The target is the bacterial ATP synthase epsilon chain.

Target sequence: MVDLLHQPLKCIVVTPERAMLDETVDFVAVPLYDGELGVLPGRAPLIGRLGYGELRLRRGESVRRFFVDGGFVQVKANAVTVLTPQAIPAEAIDLNAATQALETAQAPALRPEDQAARQKAQERARAQVQIARRQRGEGHS

Starting minibinder sequence: MKKKEDIKEFVEVAKDVLKLFDSDPEERKGIKKRLRKKGKKSPYAKEVVSILLPLADKGEGGFREALKKFLKSVEEEYEE

Folding the sequences together gives this model.
Amino acid sequence: MVDLLHQPLKCIVVTPERAMLDETVDFVAVPLYDGELGVLPGRAPLIGRLGYGELRLRRGESVRRFFVDGGFVQVKANAVTVLTPQAIPAEAIDLNAATQALETAQAPALRPEDQAARQKAQERARAQVQIARRQRGEGHS
Amino acid sequence: MKKKEDIKEFVEVAKDVLKLFDSDPEERKGIKKRLRKKGKKSPYAKEVVSILLPLADKGEGGFREALKKFLKSVEEEYEE
Repeated sequence: MVDLLHQPLKCIVVTPERAMLDETVDFVAVPLYDGELGVLPGRAPLIGRLGYGELRLRRGESVRRFFVDGGFVQVKANAVTVLTPQAIPAEAIDLNAATQALETAQAPALRPEDQAARQKAQERARAQVQIARRQRGEGHS
Repeated sequence: MKKKEDIKEFVEVAKDVLKLFDSDPEERKGIKKRLRKKGKKSPYAKEVVSILLPLADKGEGGFREALKKFLKSVEEEYEE
């Protein structure tokens, strides 16, 4: 049996344009569509669907945050592989643009079928605002 | 998700999406029609198509290769 508890964890993030990230980490938090999932070395295999939220990587004392725009995640053999339409480093998020997008998305949809799209836009914008604020040190601490 | 049905639907959709990279315009129409029909029958398939189909339309060769590797890994994990 391979001792996965003592092997390093890797995080790989791929978008349509390129592989954005391929790094060794201690811990990854992924934003599944139905809640956050933390991954440590030795995690059992899984495949999940991502929501709009914060991908968080920890290595030692360093924490890196990314907004991911949905997608899929696979955990297997201490590798966390993310396929996503977009991954934005927290420091690259335009907070003003995200705030404006959130305000726009909070307007009521005119048609029922547009309600789901409006809700997704709201979730996407809210996540970006939250991630950008955490990166700027606003949450504390 | 670990449910066999969800994994089968992911695999079927991903294979069809991969075919788009090598398809002419008429074949792409047929594949896209099949993908949207699958999405009407299953909420999970609808989400998989909604994520993967646009990526194939704008994706580059790197994404094609990454999707192939992801799919192969999924098939290896969930095949006998």

Every effect reported here is computed from a predicted structure, and nothing is measured.

## Mutant F70→H

Relative to the starting design, which is the incumbent until a mutant beats it, F70→H is predicted to make a far poorer binder. F70, on the binder's helix 4, lies against target strand residues F72, V73, Q74, T81 and L83. With histidine, no reliable bound arrangement emerges. A smaller, more polar ring probably cannot satisfy this largely greasy patch, so F70 stays.

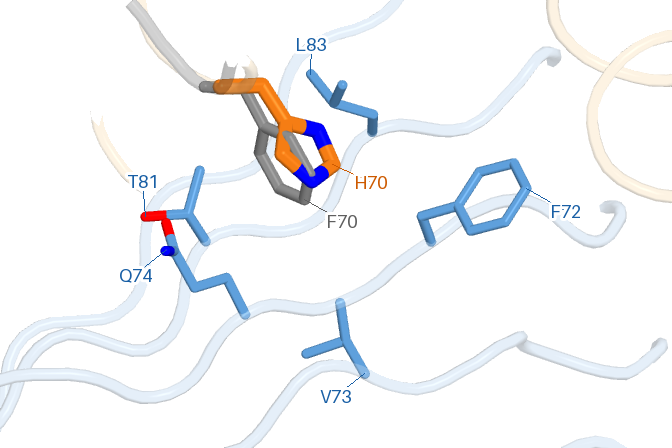
F70→H, with the mutant overlaid on the earlier pose, by target F72, V73, Q74, T81 and L83; close-ups show old side chains gray, new ones orange and target residues blue. Each close-up shows one of several predicted models, with close polar atoms joined by dashes; a bond that most other predictions lack is treated as absent in the text.

## Mutant L52→A

Modelling places L52→A below the incumbent. From helix 3, the binder's L52 rests on target F72, whereas alanine makes no lasting contact. Binder I51 also leaves F72, L55 leaves target P85, and E47 loses its salt bridge to target R49, although binder Y44 now meets R49. Shortening this side chain seems to loosen much of the helix, and leucine is retained.

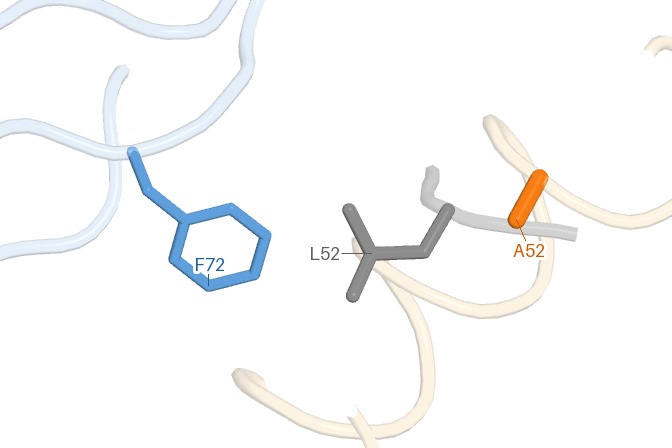
L52→A beside target F72.

## Mutant K2→S

For K2→S, the computed effect on binding is flat. K2, in the binder's N-terminal loop, has no persistent partner on the target, while serine hydrogen-bonds to the backbone of target I47. An exposed hydrogen bond may gain little because it replaces one with water. The substitution is not carried forward.

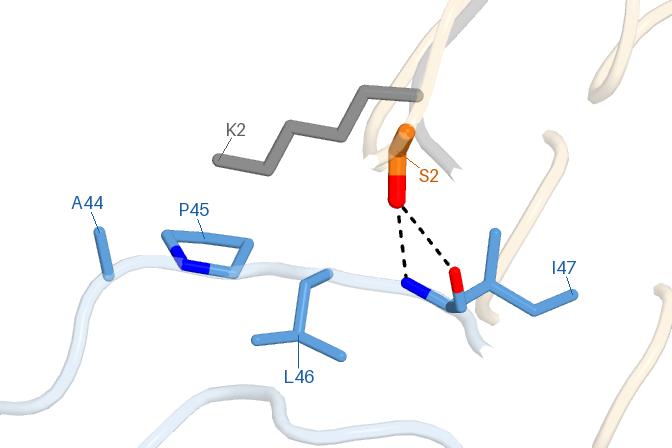
K2→S near target A44, P45, L46 and I47.

## Mutant E76→L

The E76→L mutant's predicted affinity decreases. The binder's E76, on helix 4, forms a salt bridge with target K76, which leucine only grazes. New contacts from binder E60 to target E17 and binder F63 to target L83 do not compensate. A greasy side chain is plausibly a poor neighbor for the charged lysine, and glutamate stays.

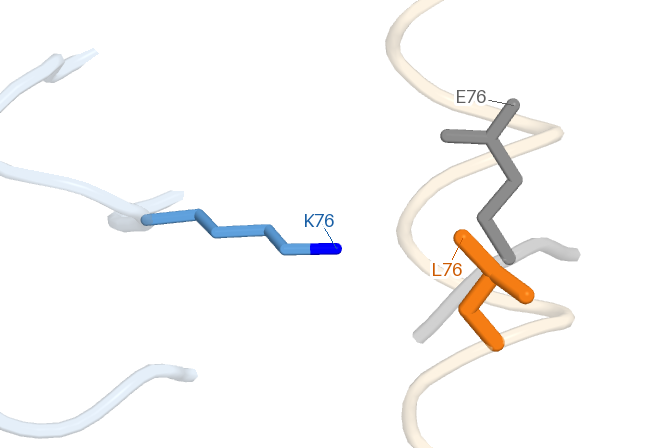
Binder substitution E76→L beside target K76.

## Mutant E47→R

Predicted binding deteriorates after E47→R. On helix 3, the binder's E47 lies against target R49 and pairs with its charge. The mutant docks differently, with the new arginine against target V14. Facing one positive charge with another likely disfavors the original arrangement, so the incumbent keeps E47.

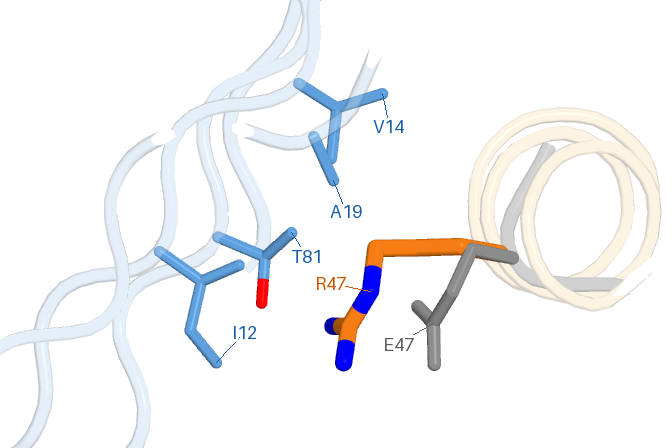
E47→R, with the old binder overlaid on the new pose, near target I12, V14, A19 and T81.

## Mutant Y78→P

Computationally, the binder carrying Y78→P compares unfavorably with the incumbent. Y78, near the end of helix 4, only brushes target L46 and I47, and proline has no stable contact. The neighboring E77 comes off target P45, while binder F63 gains target L83. Proline lacks the backbone NH that a helix needs and may fray this end. Tyrosine remains.

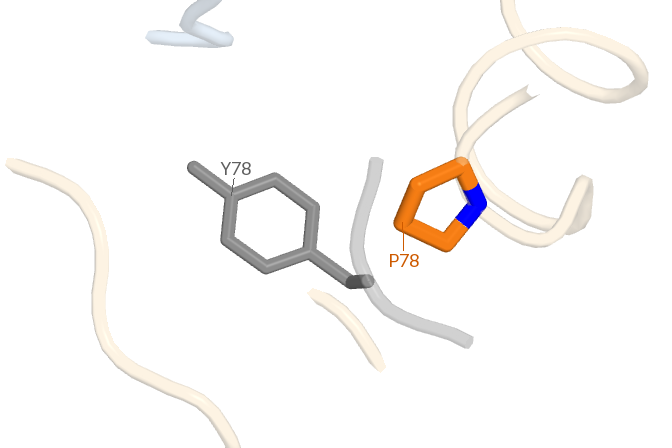
Y78→P, with the old binder overlaid on the new pose and no target residue close enough to draw.

## Mutant G62→F

Relative to the incumbent, G62→F makes a better predicted binder. Glycine, early in the binder's helix 4, has no side chain to offer and no consistent contact. Phenylalanine reaches target V14, R18 and A19. Its ring probably extends the buried surface, since even a charged residue such as arginine has a hydrocarbon stem to lean on. This mutant becomes the incumbent.

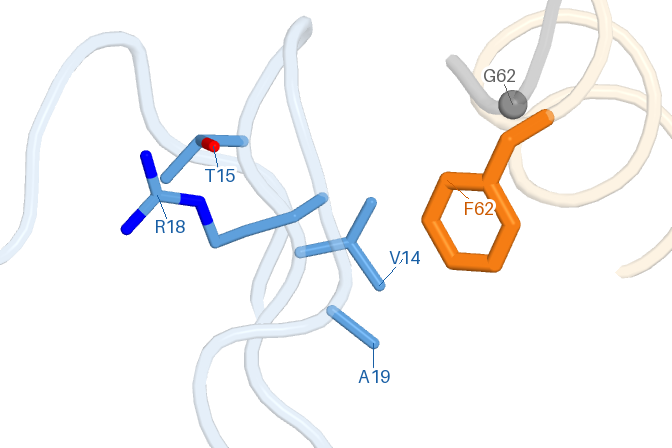
G62→F among target V14, T15, R18 and A19.

## Mutant K58→R

Modelling puts K58→R above the incumbent. The lysine, on binder helix 3, makes only glancing contact with target P16. Arginine settles against P16, forms a salt bridge with target E17 and hydrogen-bonds to the backbone of target P85. Its broad guanidinium group, with several hydrogen-bond donors, seems able to bridge these two loops.

Elsewhere, binder A66 leaves target V14, and the backbone of binder F70 gains a hydrogen bond to target Q74. R58 joins F62 in the new incumbent.

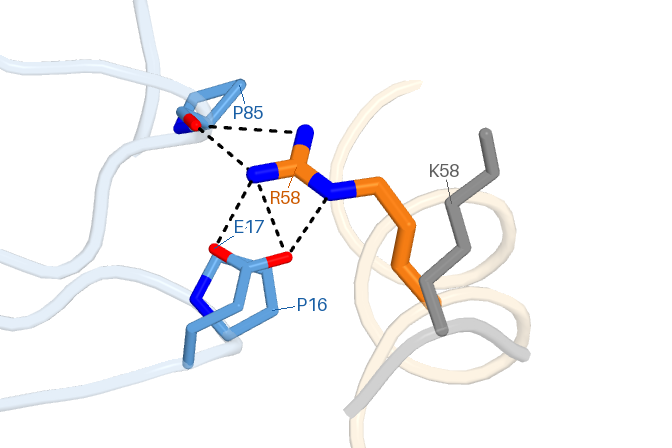
K58→R with target P16, E17 and P85.

## Mutant F70→W

The computed outcome of F70→W is strongly negative for binding. Tryptophan still covers target F72, V73, Q74, T81 and L83, but gives up the backbone hydrogen bond to Q74 and the contact with target I47, which binder V74 picks up. Together with the histidine result, this suggests a site closely matched to phenylalanine's size and nonpolar ring. F70 is kept.

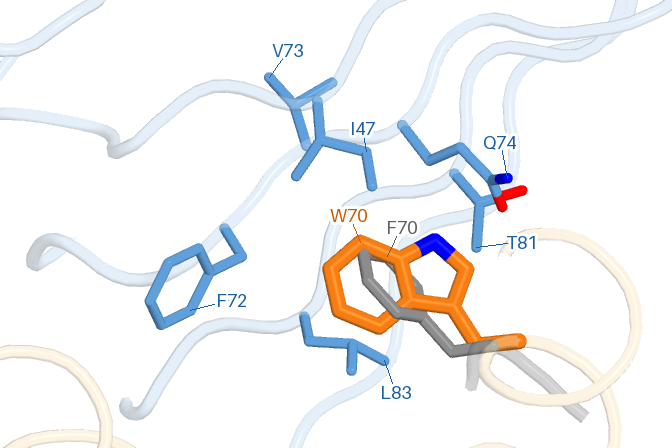
F70→W against target I47, F72, V73, Q74, T81 and L83.

## Mutant F10→L

Predicted affinity falls for the F10→L mutant. Both side chains reach from binder helix 1 to target I47 and F72, so the visible changes lie elsewhere. Binder F70 loses target V73 and T81 and its hydrogen bond to Q74, while binder V74 and Y78 move against I47. The ring of F10 may help hold helix 4 in position, and it is retained.

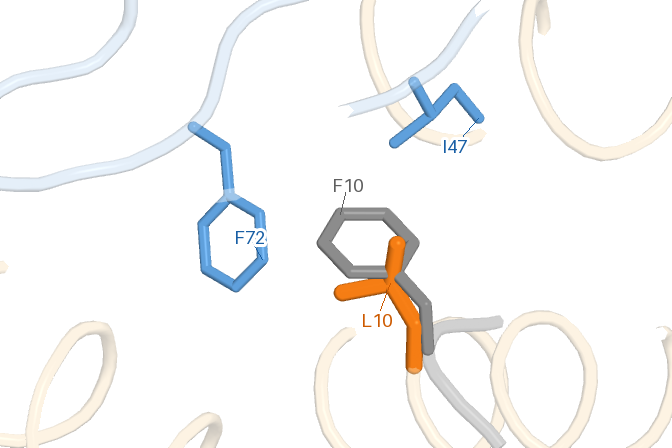
F10→L beside target I47 and F72.

## Mutant V48→L

Binding is expected to weaken after V48→L. At this helix 3 position, valine and leucine both touch target F72. Binder V74 gains target I47, but the hydrogen bond from binder F70 to target Q74 disappears. The extra carbon may crowd the side chains gathered around F72, although the contacts alone do not establish this. Valine stays.

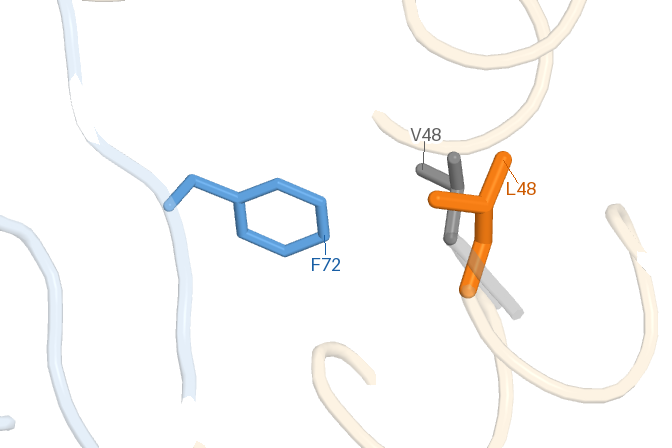
V48→L beside target F72.

## Mutant E76→D

In the predictions, the binder carrying E76→D binds comparably to the incumbent. The shorter aspartate scarcely reaches target K76, and the salt bridge goes at no evident cost. The bridge itself therefore seems dispensable. Given the poorer result with leucine, what matters may be a polar, negative side chain in the vicinity. The incumbent keeps E76.

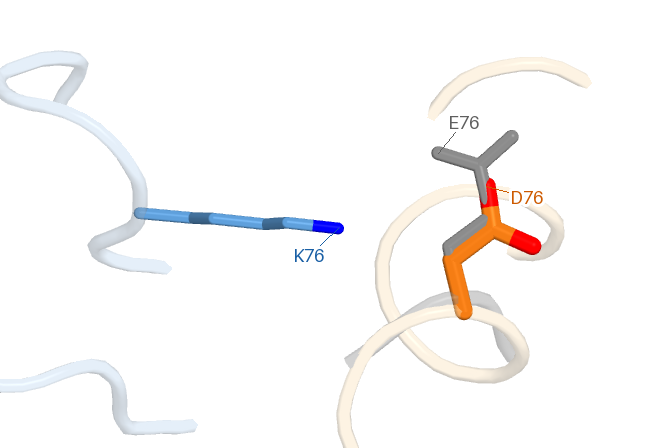
Binder substitution E76→D beside target K76.

## Mutant F62→Y

Compared with the incumbent, F62→Y yields a poorer predicted binder. By this stage the binder's F62 touches target E17 as well as V14, R18 and A19. Tyrosine keeps the latter three but loses E17, and binder F70 loses its hydrogen bond to target Q74. The added hydroxyl may shift the ring from its preferred seat, so F62 remains.

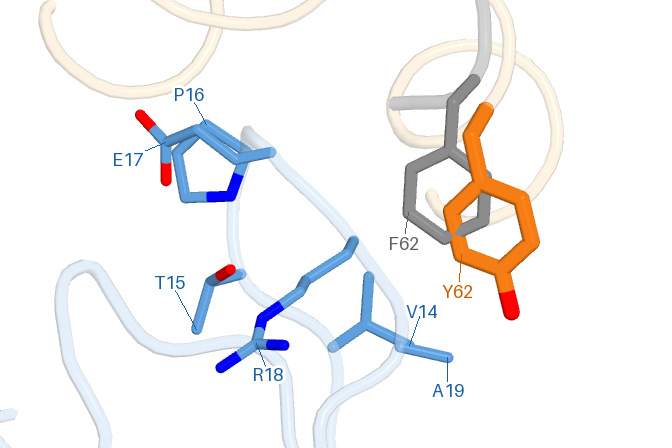
F62→Y along target V14, T15, P16, E17, R18 and A19.

## Mutant F62→L

Modelling ranks F62→L beneath the incumbent. Where phenylalanine spans target V14, E17, R18 and A19, leucine merely skims R18 and A19. Binder A66 replaces F63 against V14, and the bond from binder F70 to target Q74 is lost. Hydrophobicity alone appears insufficient without the reach and flat face of a ring. The substitution is dropped.

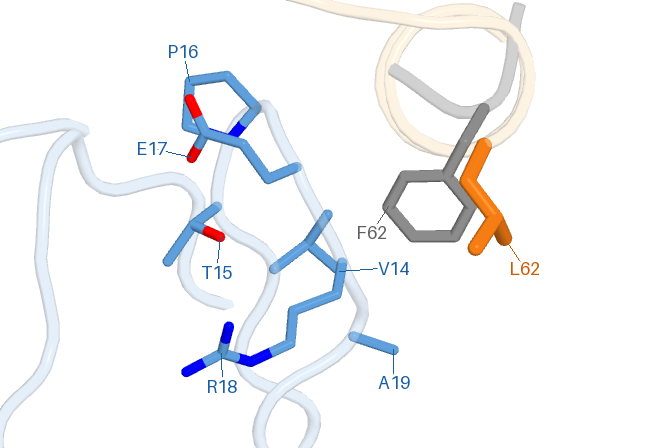
F62→L along target V14, T15, P16, E17, R18 and A19.

## Mutant L55→V

For L55→V, the computed effect on binding is sharply negative. Valine, on binder helix 3, still touches target P16 and P85, as leucine does. However, binder F10 leaves target I47, F62 leaves target E17, and F70 loses its bond to target Q74. Binder E47 gains a salt bridge to target K120, and binder I51 and A66 find target P85 and V14, respectively.

Valine is shorter and less favorable in helices, so the binder may have to shift to keep it against the prolines. L55 stays.

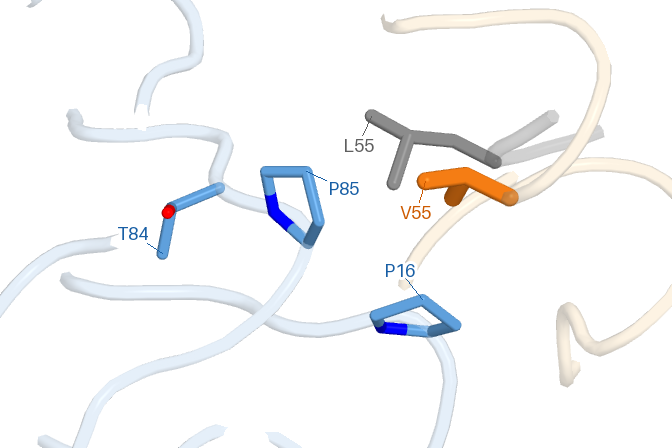
L55→V near target P16, T84 and P85.

## Mutant L52→T

The L52→T mutant's predicted affinity drops steeply. Threonine hardly meets target F72, on which leucine rests. Helix 4 of the binder changes too: F70 and S73 lose backbone hydrogen bonds to target Q74 and K76, respectively, and E77 leaves K76, while V74 gains target I47. As with alanine, the side chain seems too short for F72, and here polarity and branching near the backbone may add to the cost. Leucine is kept.

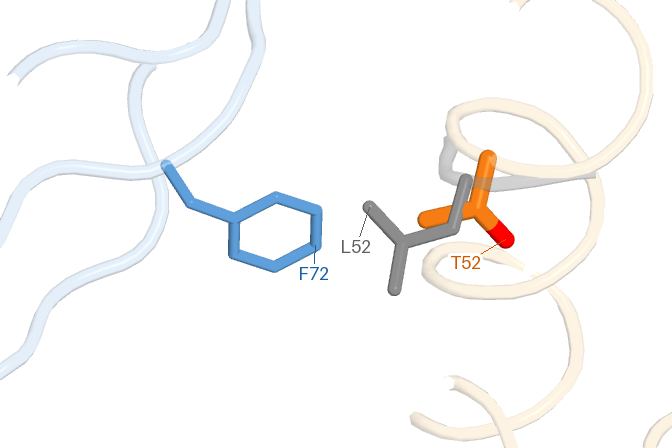
L52→T beside target F72.

## Mutant F62→K

Modelled binding deteriorates greatly after F62→K. Lysine trades the ring's broad coverage for faint contact with target V14 and A19. Binder E60 gains a backbone hydrogen bond with target P16 and binder A66 meets V14, but the bond from binder F70 to target Q74 goes again. A flexible chain probably covers this surface poorly, and its charge may be unwelcome near target R18. F62 stays.

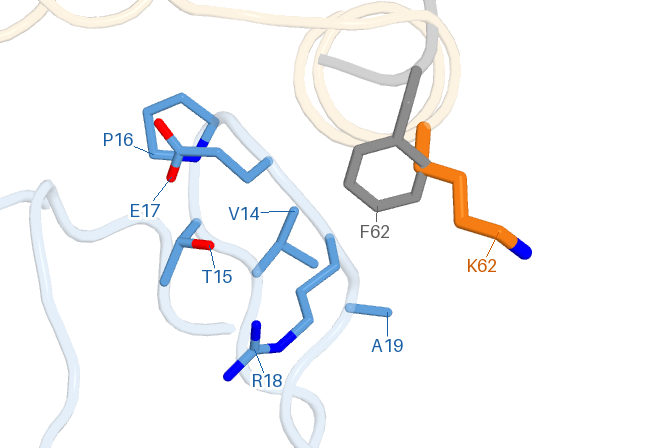
F62→K along target V14, T15, P16, E17, R18 and A19.

## Mutant L55→M

Computationally, the binder carrying L55→M compares favorably with the incumbent. Methionine keeps leucine's contacts with target P16 and P85 and extends to target L83 and T84. Binder E47 adds a salt bridge to target K120 and binder V74 meets target I47, while binder I51 and F63 leave target G71 and V14, respectively.

The K120 bridge also appears with valine, so the likelier source of the gain is methionine's long, unbranched reach. M55 enters the incumbent.

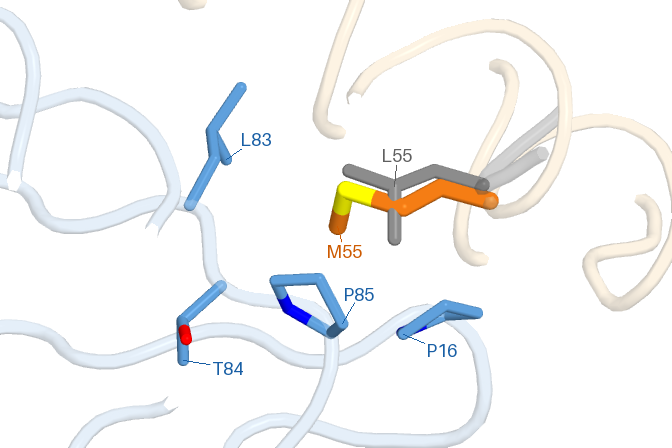
L55→M among target P16, L83, T84 and P85.

## Mutant E60→K

Relative to the incumbent, E60→K is predicted to make an equivalent binder. In the loop between binder helices 3 and 4, glutamate and lysine alike only graze target P16. Reversing the charge presumably matters little because the side chain is mostly in solvent. The substitution is not adopted.

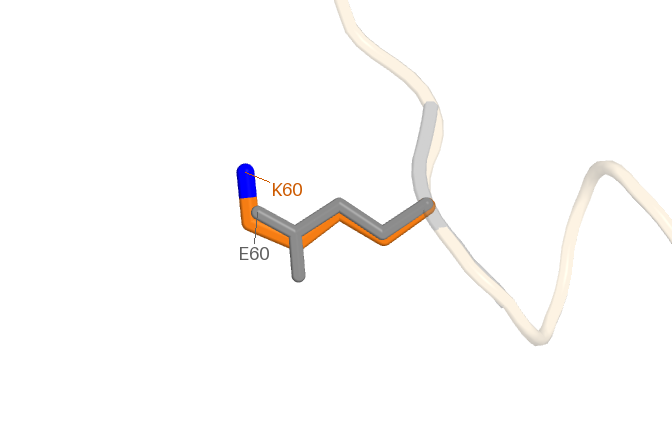
E60→K, with no target residue close enough to draw.

## What the target wants

The best design overall combines L55→M, K58→R and G62→F. Its interface is modelled with confidence, and it is predicted to bind far better than the starting design.

Final sequence: MKKKEDIKEFVEVAKDVLKLFDSDPEERKGIKKRLRKKGKKSPYAKEVVSILLPMADRGEGFFREALKKFLKSVEEEYEE

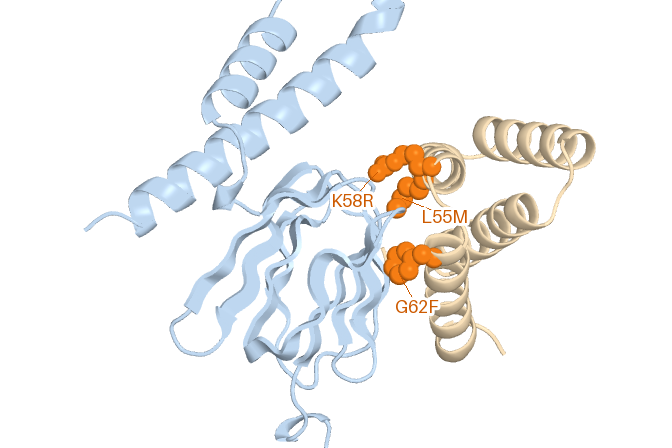
The final complex, with the target pale blue, the binder pale orange and the side chains that differ from the start as orange spheres.

The predictions favor a closely fitted hydrophobic core on the target's strands around I47, F72 and L83. On the binder, this means phenylalanine at 70 and 10, valine at 48 and leucine at 52. Both smaller and larger replacements fare poorly in this core, even when they touch much the same target residues.

The predicted gains lie beside the core, around target P16 and P85. Binder position 55 favors a long, flexible, nonpolar methionine. Position 58 favors an arginine that can reach both target E17 and the backbone of P85. Position 62 favors a plain phenyl ring across target V14, R18 and A19, ahead of tyrosine, leucine, lysine or glycine.

At the edges, the predictions favor glutamate at binder 47, facing target R49 and K120, and either acidic residue at binder 76, near target K76. Binder positions 2 and 60 tolerate the substitutions tried. The changes to avoid are a positive charge at binder 47 or 62, leucine at 76, short side chains at 52 or 55, histidine or tryptophan at 70, and proline at 78.